# Designing a nanobody against a HicB family antitoxin

The target is a bacterial HicB family antitoxin, or possibly one domain of it, from a type II toxin-antitoxin system.

Target sequence: MPWNYRVIEDKGKFRIHEVYYNDAGEITAISEDPIAPEGETLEELKDALEYYFAALKRPVLKKDEIKFASMIEDD

Starting nanobody: EVQLVESGGGLVQAGGSLRLFCAASGFTISDYYMAWLRQAPGKRREWVALIDEDGKTDYAKSVKDRFTISRDNAKNTVSLQMNSLKPEDTAIYFCAKIAREGNINLLSWGQGTQVTVSS

Predicted complex (target, then binder):
């Protein structure tokens, strides 16, 4: 299942979470905690920050308004 | 306090088998979807296996027919049997819980256990 970083709005705060999708591109889950950028090297941290900037270009998700698809089809 | 503690990782030769265990505390796994994720060096975290409350399973294509997720609600544990291991299976393996808060599916995972498959 693919995932990317997205901005989640919750209680007036904006945080970056991992957002998971099914193969149809529908959201199935989000990470419980916000995800801080990190890397084992400075270069890896720089690469991670590019994904965080990409997250800012996507529409903000309001936590309580996200529609979640089933994680196992046919259930 | 919710905790997921993975164990059973190690070094294994290609073609070998390994069984991972996940001990859950602070909640009863019977009410939740449980999963295994993995993260290989230099790669993003990916789904490996998923098991619902009723025991229905789903697997990543790369591990289907080689890996088996199972749950033991009485012991509050999840396991992953890994057979026919390949060097590509080398990763940190994370046990994960999918919780519903209202209409929201929340994913959380433990610290992970290292699996290294030598060729």

Numbering runs sequentially along each chain, with no antibody scheme. The site centres on the target strand T28 to S31 and the acidic E32 just beyond it, and takes in W3, E18, Y20, the helical K63 and a C-terminal loop carrying F68, M71 and I72.

In the starting design, CDR3 runs alongside that strand, pairing its backbone with target I30 and E32. CDR1 and CDR2 meet the C-terminal loop, while framework R45 hydrogen-bonds to target W3 and forms a salt bridge with E18. All structures and binding effects described here are computed, not measured.

Round 1. The edits are N105→F/L107→V, both in CDR3. N105 hydrogen-bonds to the backbone of target T28 and rests on A29 and F68, while L107 lies against target Y20. Predicted binding is essentially unchanged, and the starting design stays. F105 keeps the packing but gives up the T28 bond, and V107 touches target I30 as well as Y20. The backbone pairing survives, which may be why these side chains are tolerated.

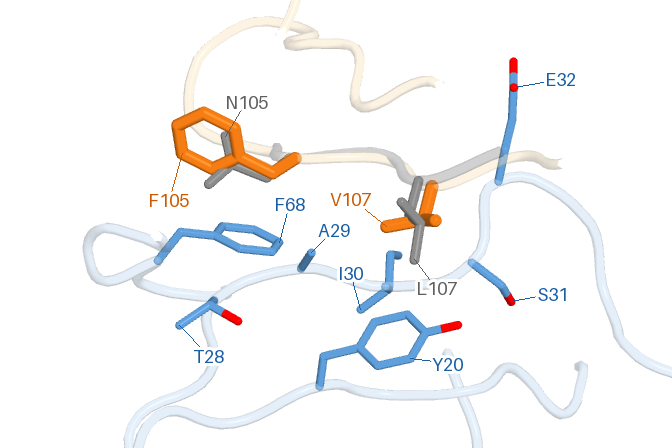
N105→F/L107→V, with old side chains in gray, new ones in orange and target residues, including Y20, T28, I30 and F68, in blue. These views use one predicted model apiece and draw its polar contacts as dashes; some don't hold up in repeat predictions, and the text doesn't count them.

Round 2. I98→W/S108→G alters an isoleucine that touches target M71 and a serine that hydrogen-bonds to target E32. The pair ranks worse and is dropped. W98 spreads over target M1, Y20, A29 and M71, and binder Y33 picks up M71, but G108 hardly reaches E32. The lost hydrogen bond, a looser backbone or the bulky indole could each outweigh the added packing.

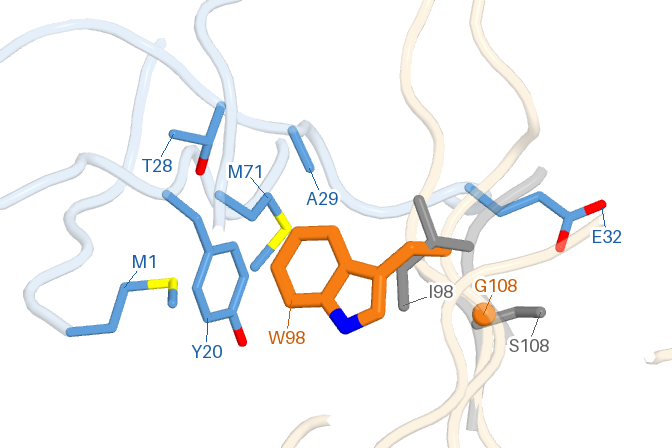
I98→W/S108→G among target M1, Y20, A29, E32 and M71.

Round 3. Next comes D52→H/S108→H. D52, in CDR2, only grazes target I72, and S108 bonds to target E32. This variant underperforms the starting design in silico. H52 settles against I72 and H108 retains both the packing and the hydrogen bond with E32, so the contacts do not explain the loss.

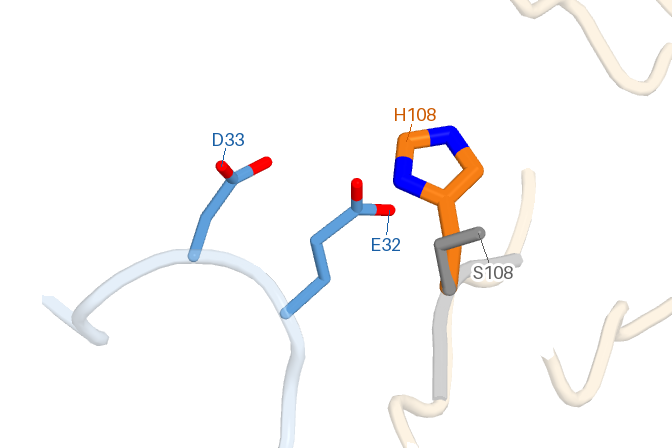
S108→H beside target E32 and D33.

Round 4. In N103→L/L106→H, the asparagine makes glancing contact with target I66 and F68, and the leucine lies across target I30 and E32. Predicted binding is reduced, so neither edit is kept. L103 remains peripheral, H106 has the same neighbours as the leucine, and binder Y33 gains contact with target M71. A polar imidazole may be a poorer cover for I30, though the edits are not separated.

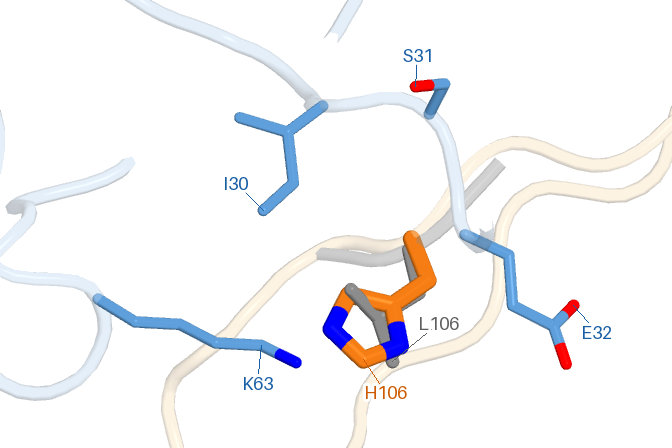
L106→H with target I30, S31, E32 and K63.

Round 5. E101→R/L106→Y replaces a glutamate lying near the like-charged target E32, along with the leucine on target I30 and E32. The result is a predicted gain, and this becomes the best design so far. R101 forms a salt bridge with E32. Y106 preserves the leucine's contacts and extends to target K63, packing against it and hydrogen-bonding to it, while binder Y33 adds target M71. Turning repulsion into attraction and reaching the helix are both plausible contributors.

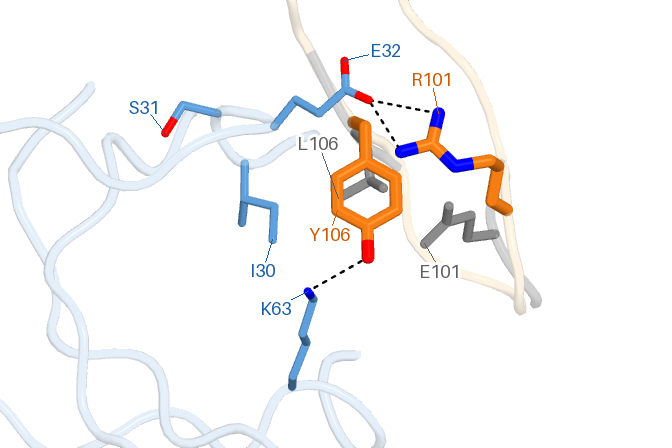
E101→R/L106→Y next to target I30, S31, E32 and K63.

Round 6. Y106→S/L107→Y changes the tyrosine spanning target I30, E32 and K63 and the adjacent leucine on target Y20. It ranks far worse than the best design so far and is discarded. No reliable bound arrangement emerges, so there are no new contacts to inspect. Serine is probably too short to replace the ring, and a tyrosine at 107 might crowd the paired backbones.

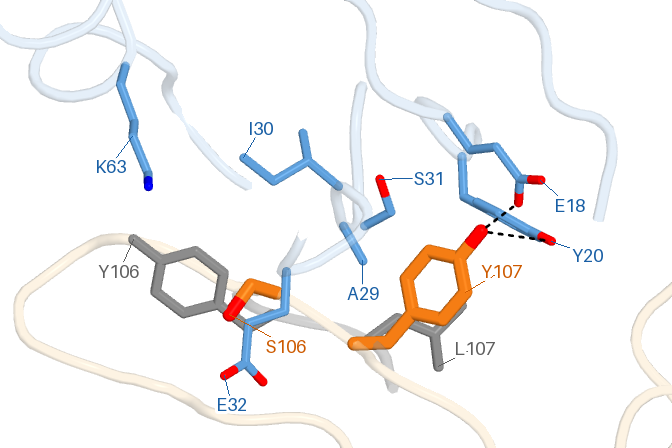
Y106→S/L107→Y with target Y20, I30, E32 and K63.

Round 7. With R101→K/Y106→I, the side chains exchanged are the arginine paired with target E32 and the tyrosine reaching target K63. The predicted loss is large, and the round 5 design stands. The complex again cannot be placed with confidence. Lysine preserves the charge, so suspicion falls more on the shorter, β-branched isoleucine, although this pair cannot settle the matter.

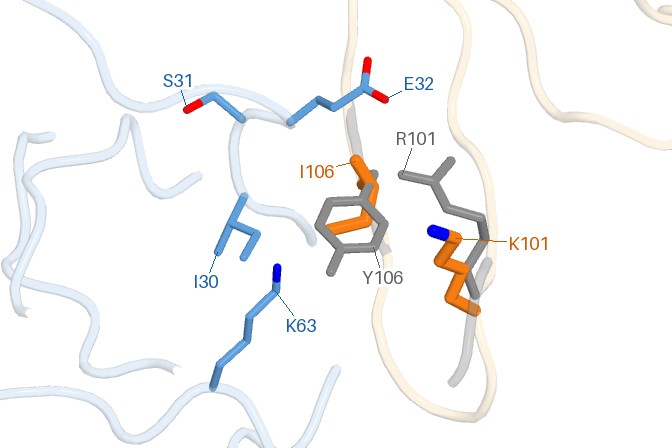
R101→K/Y106→I near target I30, E32 and K63.

Round 8. L107→I is tried alone, at the leucine that leans on target Y20 and shares backbone hydrogen bonds with I30 and E32. It ranks about level, and leucine stays. I107 keeps all of these interactions and also touches target A29. Together with the earlier valine, this suggests that the exact aliphatic shape matters little here.

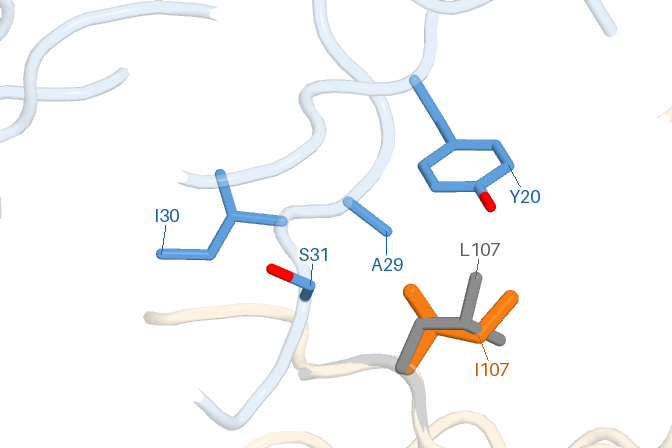
L107→I against target Y20, A29, I30 and S31.

Round 9. The edits are D52→N/N103→G. In the best design so far, D52 rests on target I72 and N103 brushes target F68. The variant outperforms that design in silico, and both edits are carried forward. The contacts stay the same and offer no explanation. Removing a negative charge near the target's acidic tail, E73 to D75, may help, or glycine may ease the bend in CDR3.

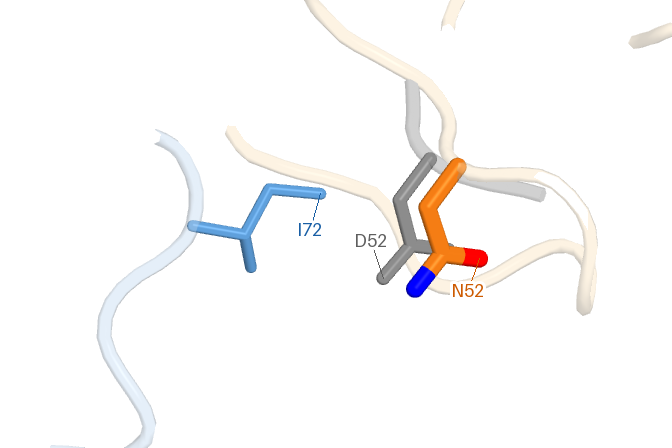
D52→N beside target I72.

Round 10. Y32→L changes a CDR1 residue that has no persistent contact with the target. Predicted binding is improved, making this the best design so far. L32 does not engage the target either, so the effect is presumably indirect, perhaps through the way CDR1 sits against the neighbouring loops.

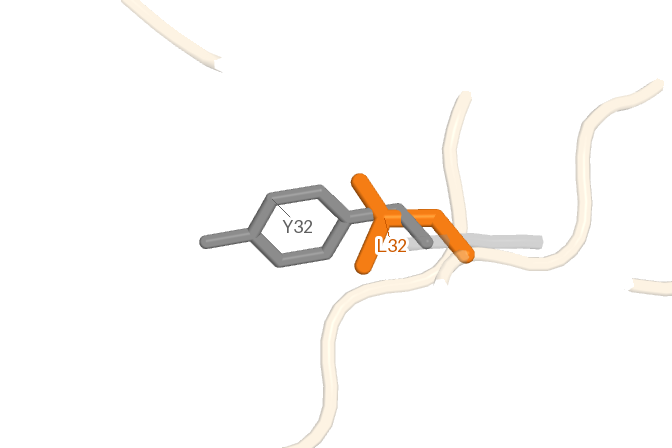
Y32→L, with no target residue near enough to be drawn.

Round 11. R100→N/L107→K involves an arginine that skims target F68 and the leucine seated on target Y20. The design ranks far worse and is set aside. Neither new residue holds a stable contact, and the backbone pairing at 107 is gone. A likely cause is the cost of burying a charge where leucine, isoleucine and valine all fit, though losing R100 may contribute.

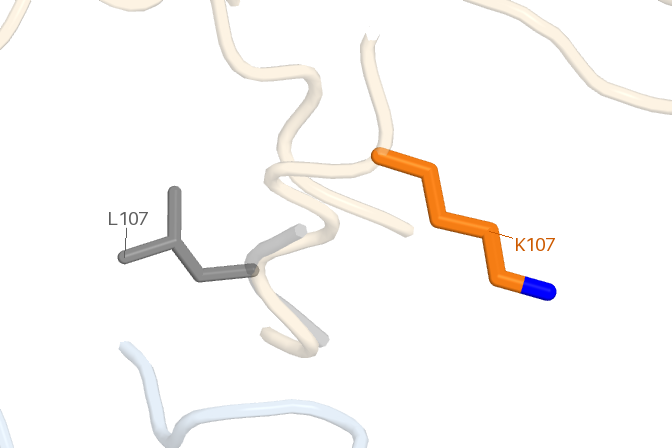
L107→K, with the old binder superposed on the new pose and no target residue within drawing range.

Round 12. Y33→R/G103→R puts arginines in place of the tyrosine on target M71 and I72 and the glycine at the edge of target F68. This brings a predicted loss, and both are dropped. R33 retains only M71, R103 still scarcely meets F68, and binder N52 gains a hydrogen bond to target D75. Arginine may be awkward at either position, but the contacts do not say which.

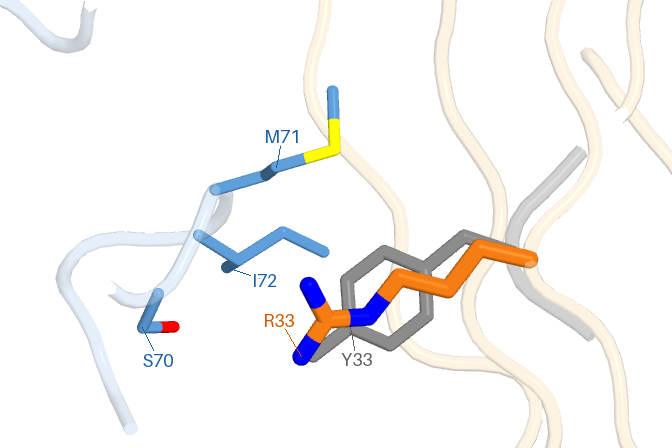
Y33→R alongside target S70, M71 and I72.

Round 13. Y33→D/K56→R edits the same tyrosine, plus a CDR2 lysine that lies on target I72 and forms a salt bridge with D75. The ranking hardly moves, and the round 10 design stays. D33 has only faint contact with target M71, and R56 shifts onto target D74. That so much contact can go without a clear cost suggests this edge of the interface is forgiving.

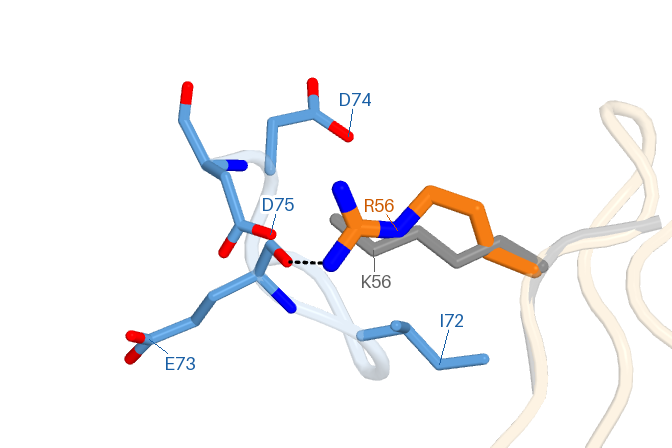
K56→R with target I72, E73, D74 and D75.

Round 14. Y106→V, on its own, replaces the ring that covers target I30 and E32 and bonds to K63. Predicted binding is sharply reduced, so tyrosine is retained. V106 touches only E32, and added packing of binder S108 on that glutamate does not compensate. This isolates position 106 as important, probably because it needs the reach to cover I30, as even the original leucine does, and ideally K63.

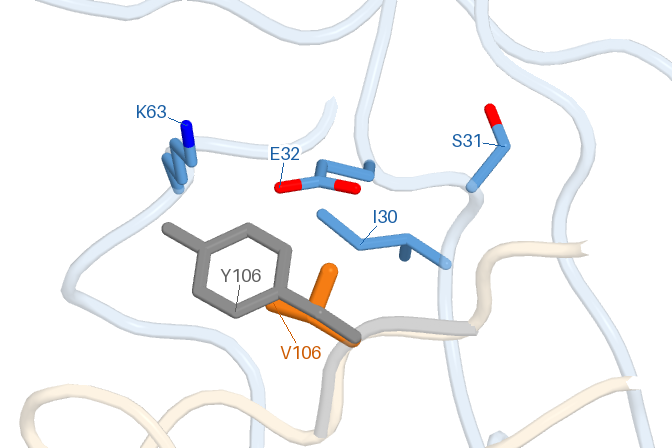
Y106→V with target I30, S31, E32 and K63.

Round 15. L50→V/G103→N shortens a CDR2 leucine on target M71 and I72 and restores asparagine beside target F68. Predicted binding is about the same, and the edits are not adopted. V50 still reaches M71 and I72, and N103 stays marginal. Unless the effects cancel, glycine at 103 is dispensable, which hints that D52→N matters more in round 9.

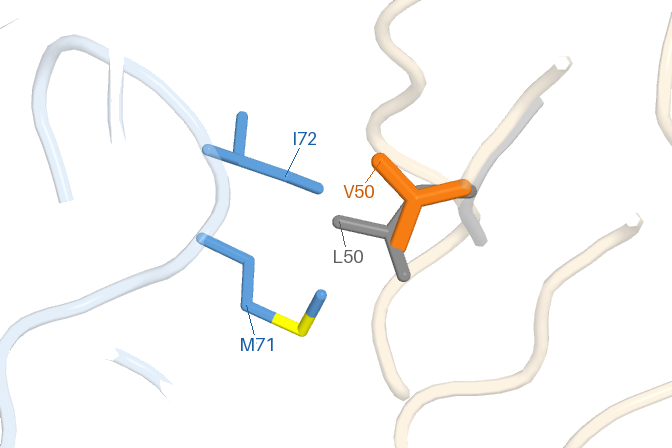
L50→V against target M71 and I72.

Round 16. Y33→K alone swaps out the ring lying on target M71 and I72. It performs on a par with the best design so far in silico, and tyrosine stays. K33 trades that packing for a salt bridge with target D75. Since aspartate is also tolerated here, loss of the ring alone is unlikely to explain round 12.

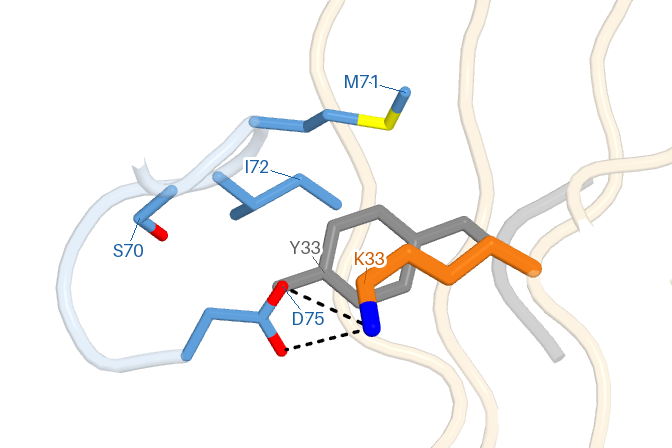
Y33→K near target S70, M71, I72 and D75.

Round 17. In I104→W/Y106→H, the isoleucine nestles among target I30, K63 and F68, and the tyrosine spans target I30, E32 and K63. The pair underperforms by a wide margin in silico and is not kept. W104 adds contact with target I66 and a hydrogen bond to the K63 backbone, but H106 holds only E32, and binder S108 now packs against E32 without hydrogen-bonding to it. The pattern at 106 resembles that of valine, pointing to the histidine, although the large tryptophan may also displace the loop.

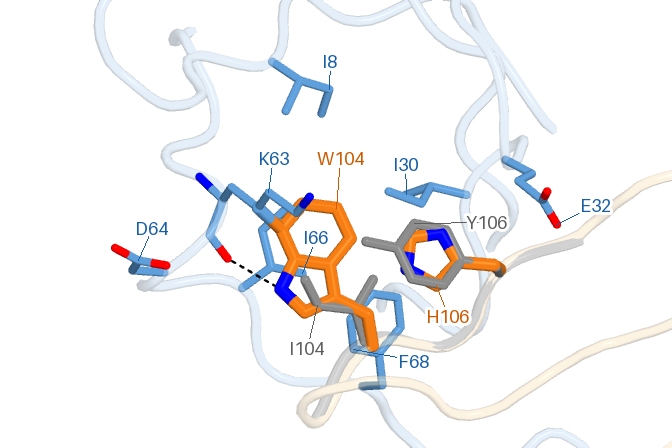
I104→W/Y106→H among target I30, E32, K63, I66 and F68.

Round 18. K56→R is made by itself, at the lysine that touches target I72 and pairs with D75. There is no appreciable predicted gain or loss, and lysine remains. R56 packs against target D74 and forms its salt bridge there, so the acidic tail appears to offer interchangeable partners.

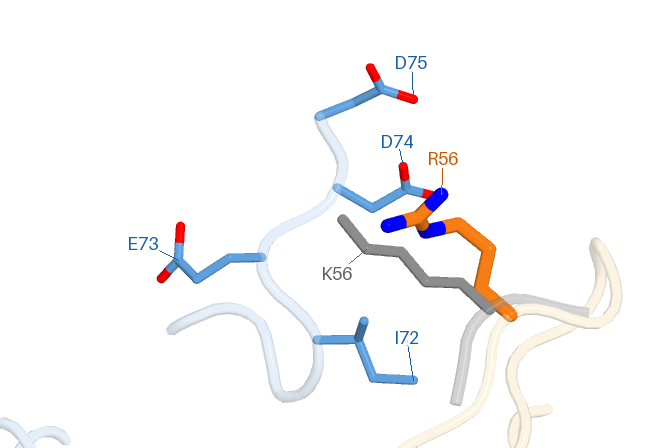
K56→R beside the target stretch from I72 to D75.

The best design overall is the one from round 10, carrying Y32→L/D52→N/E101→R/N103→G/L106→Y. It ranks far better than the start, and its interface is predicted with confidence.

Final nanobody: EVQLVESGGGLVQAGGSLRLFCAASGFTISDLYMAWLRQAPGKRREWVALINEDGKTDYAKSVKDRFTISRDNAKNTVSLQMNSLKPEDTAIYFCAKIARRGGINYLSWGQGTQVTVSS

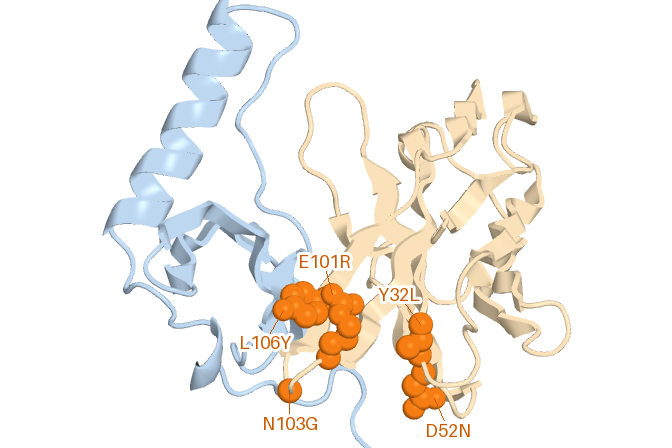
The whole final complex, with the target in pale blue, the binder in pale orange and side chains that differ from the start as orange spheres.

Against this target, the predictions favor a CDR3 that pairs with the backbone of target I30 and E32 through binder positions 105 and 107. The clearest side-chain preference is tyrosine at 106, long enough to cover target I30 and bond to K63. Position 107 suits an aliphatic residue against target Y20. Binder I104 fills the space beside target F68, while R101 and S108 give target E32 a positive charge and a hydrogen-bond donor, though none of these three is tested alone. The unedited framework residues R44, R45, W47 and W109 complete the core of the modelled interface.

Around the target's C-terminal loop the predictions are more permissive, accepting leucine or valine at binder position 50, lysine or arginine at 56, and several chemistries at 33. They lean towards neutral asparagine at 52 and favor leucine at 32, away from direct contact. They argue against short or β-branched residues or histidine at 106 and, on the evidence of paired edits, against lysine or tyrosine at 107, glycine or histidine at 108, and an acidic residue facing target E32.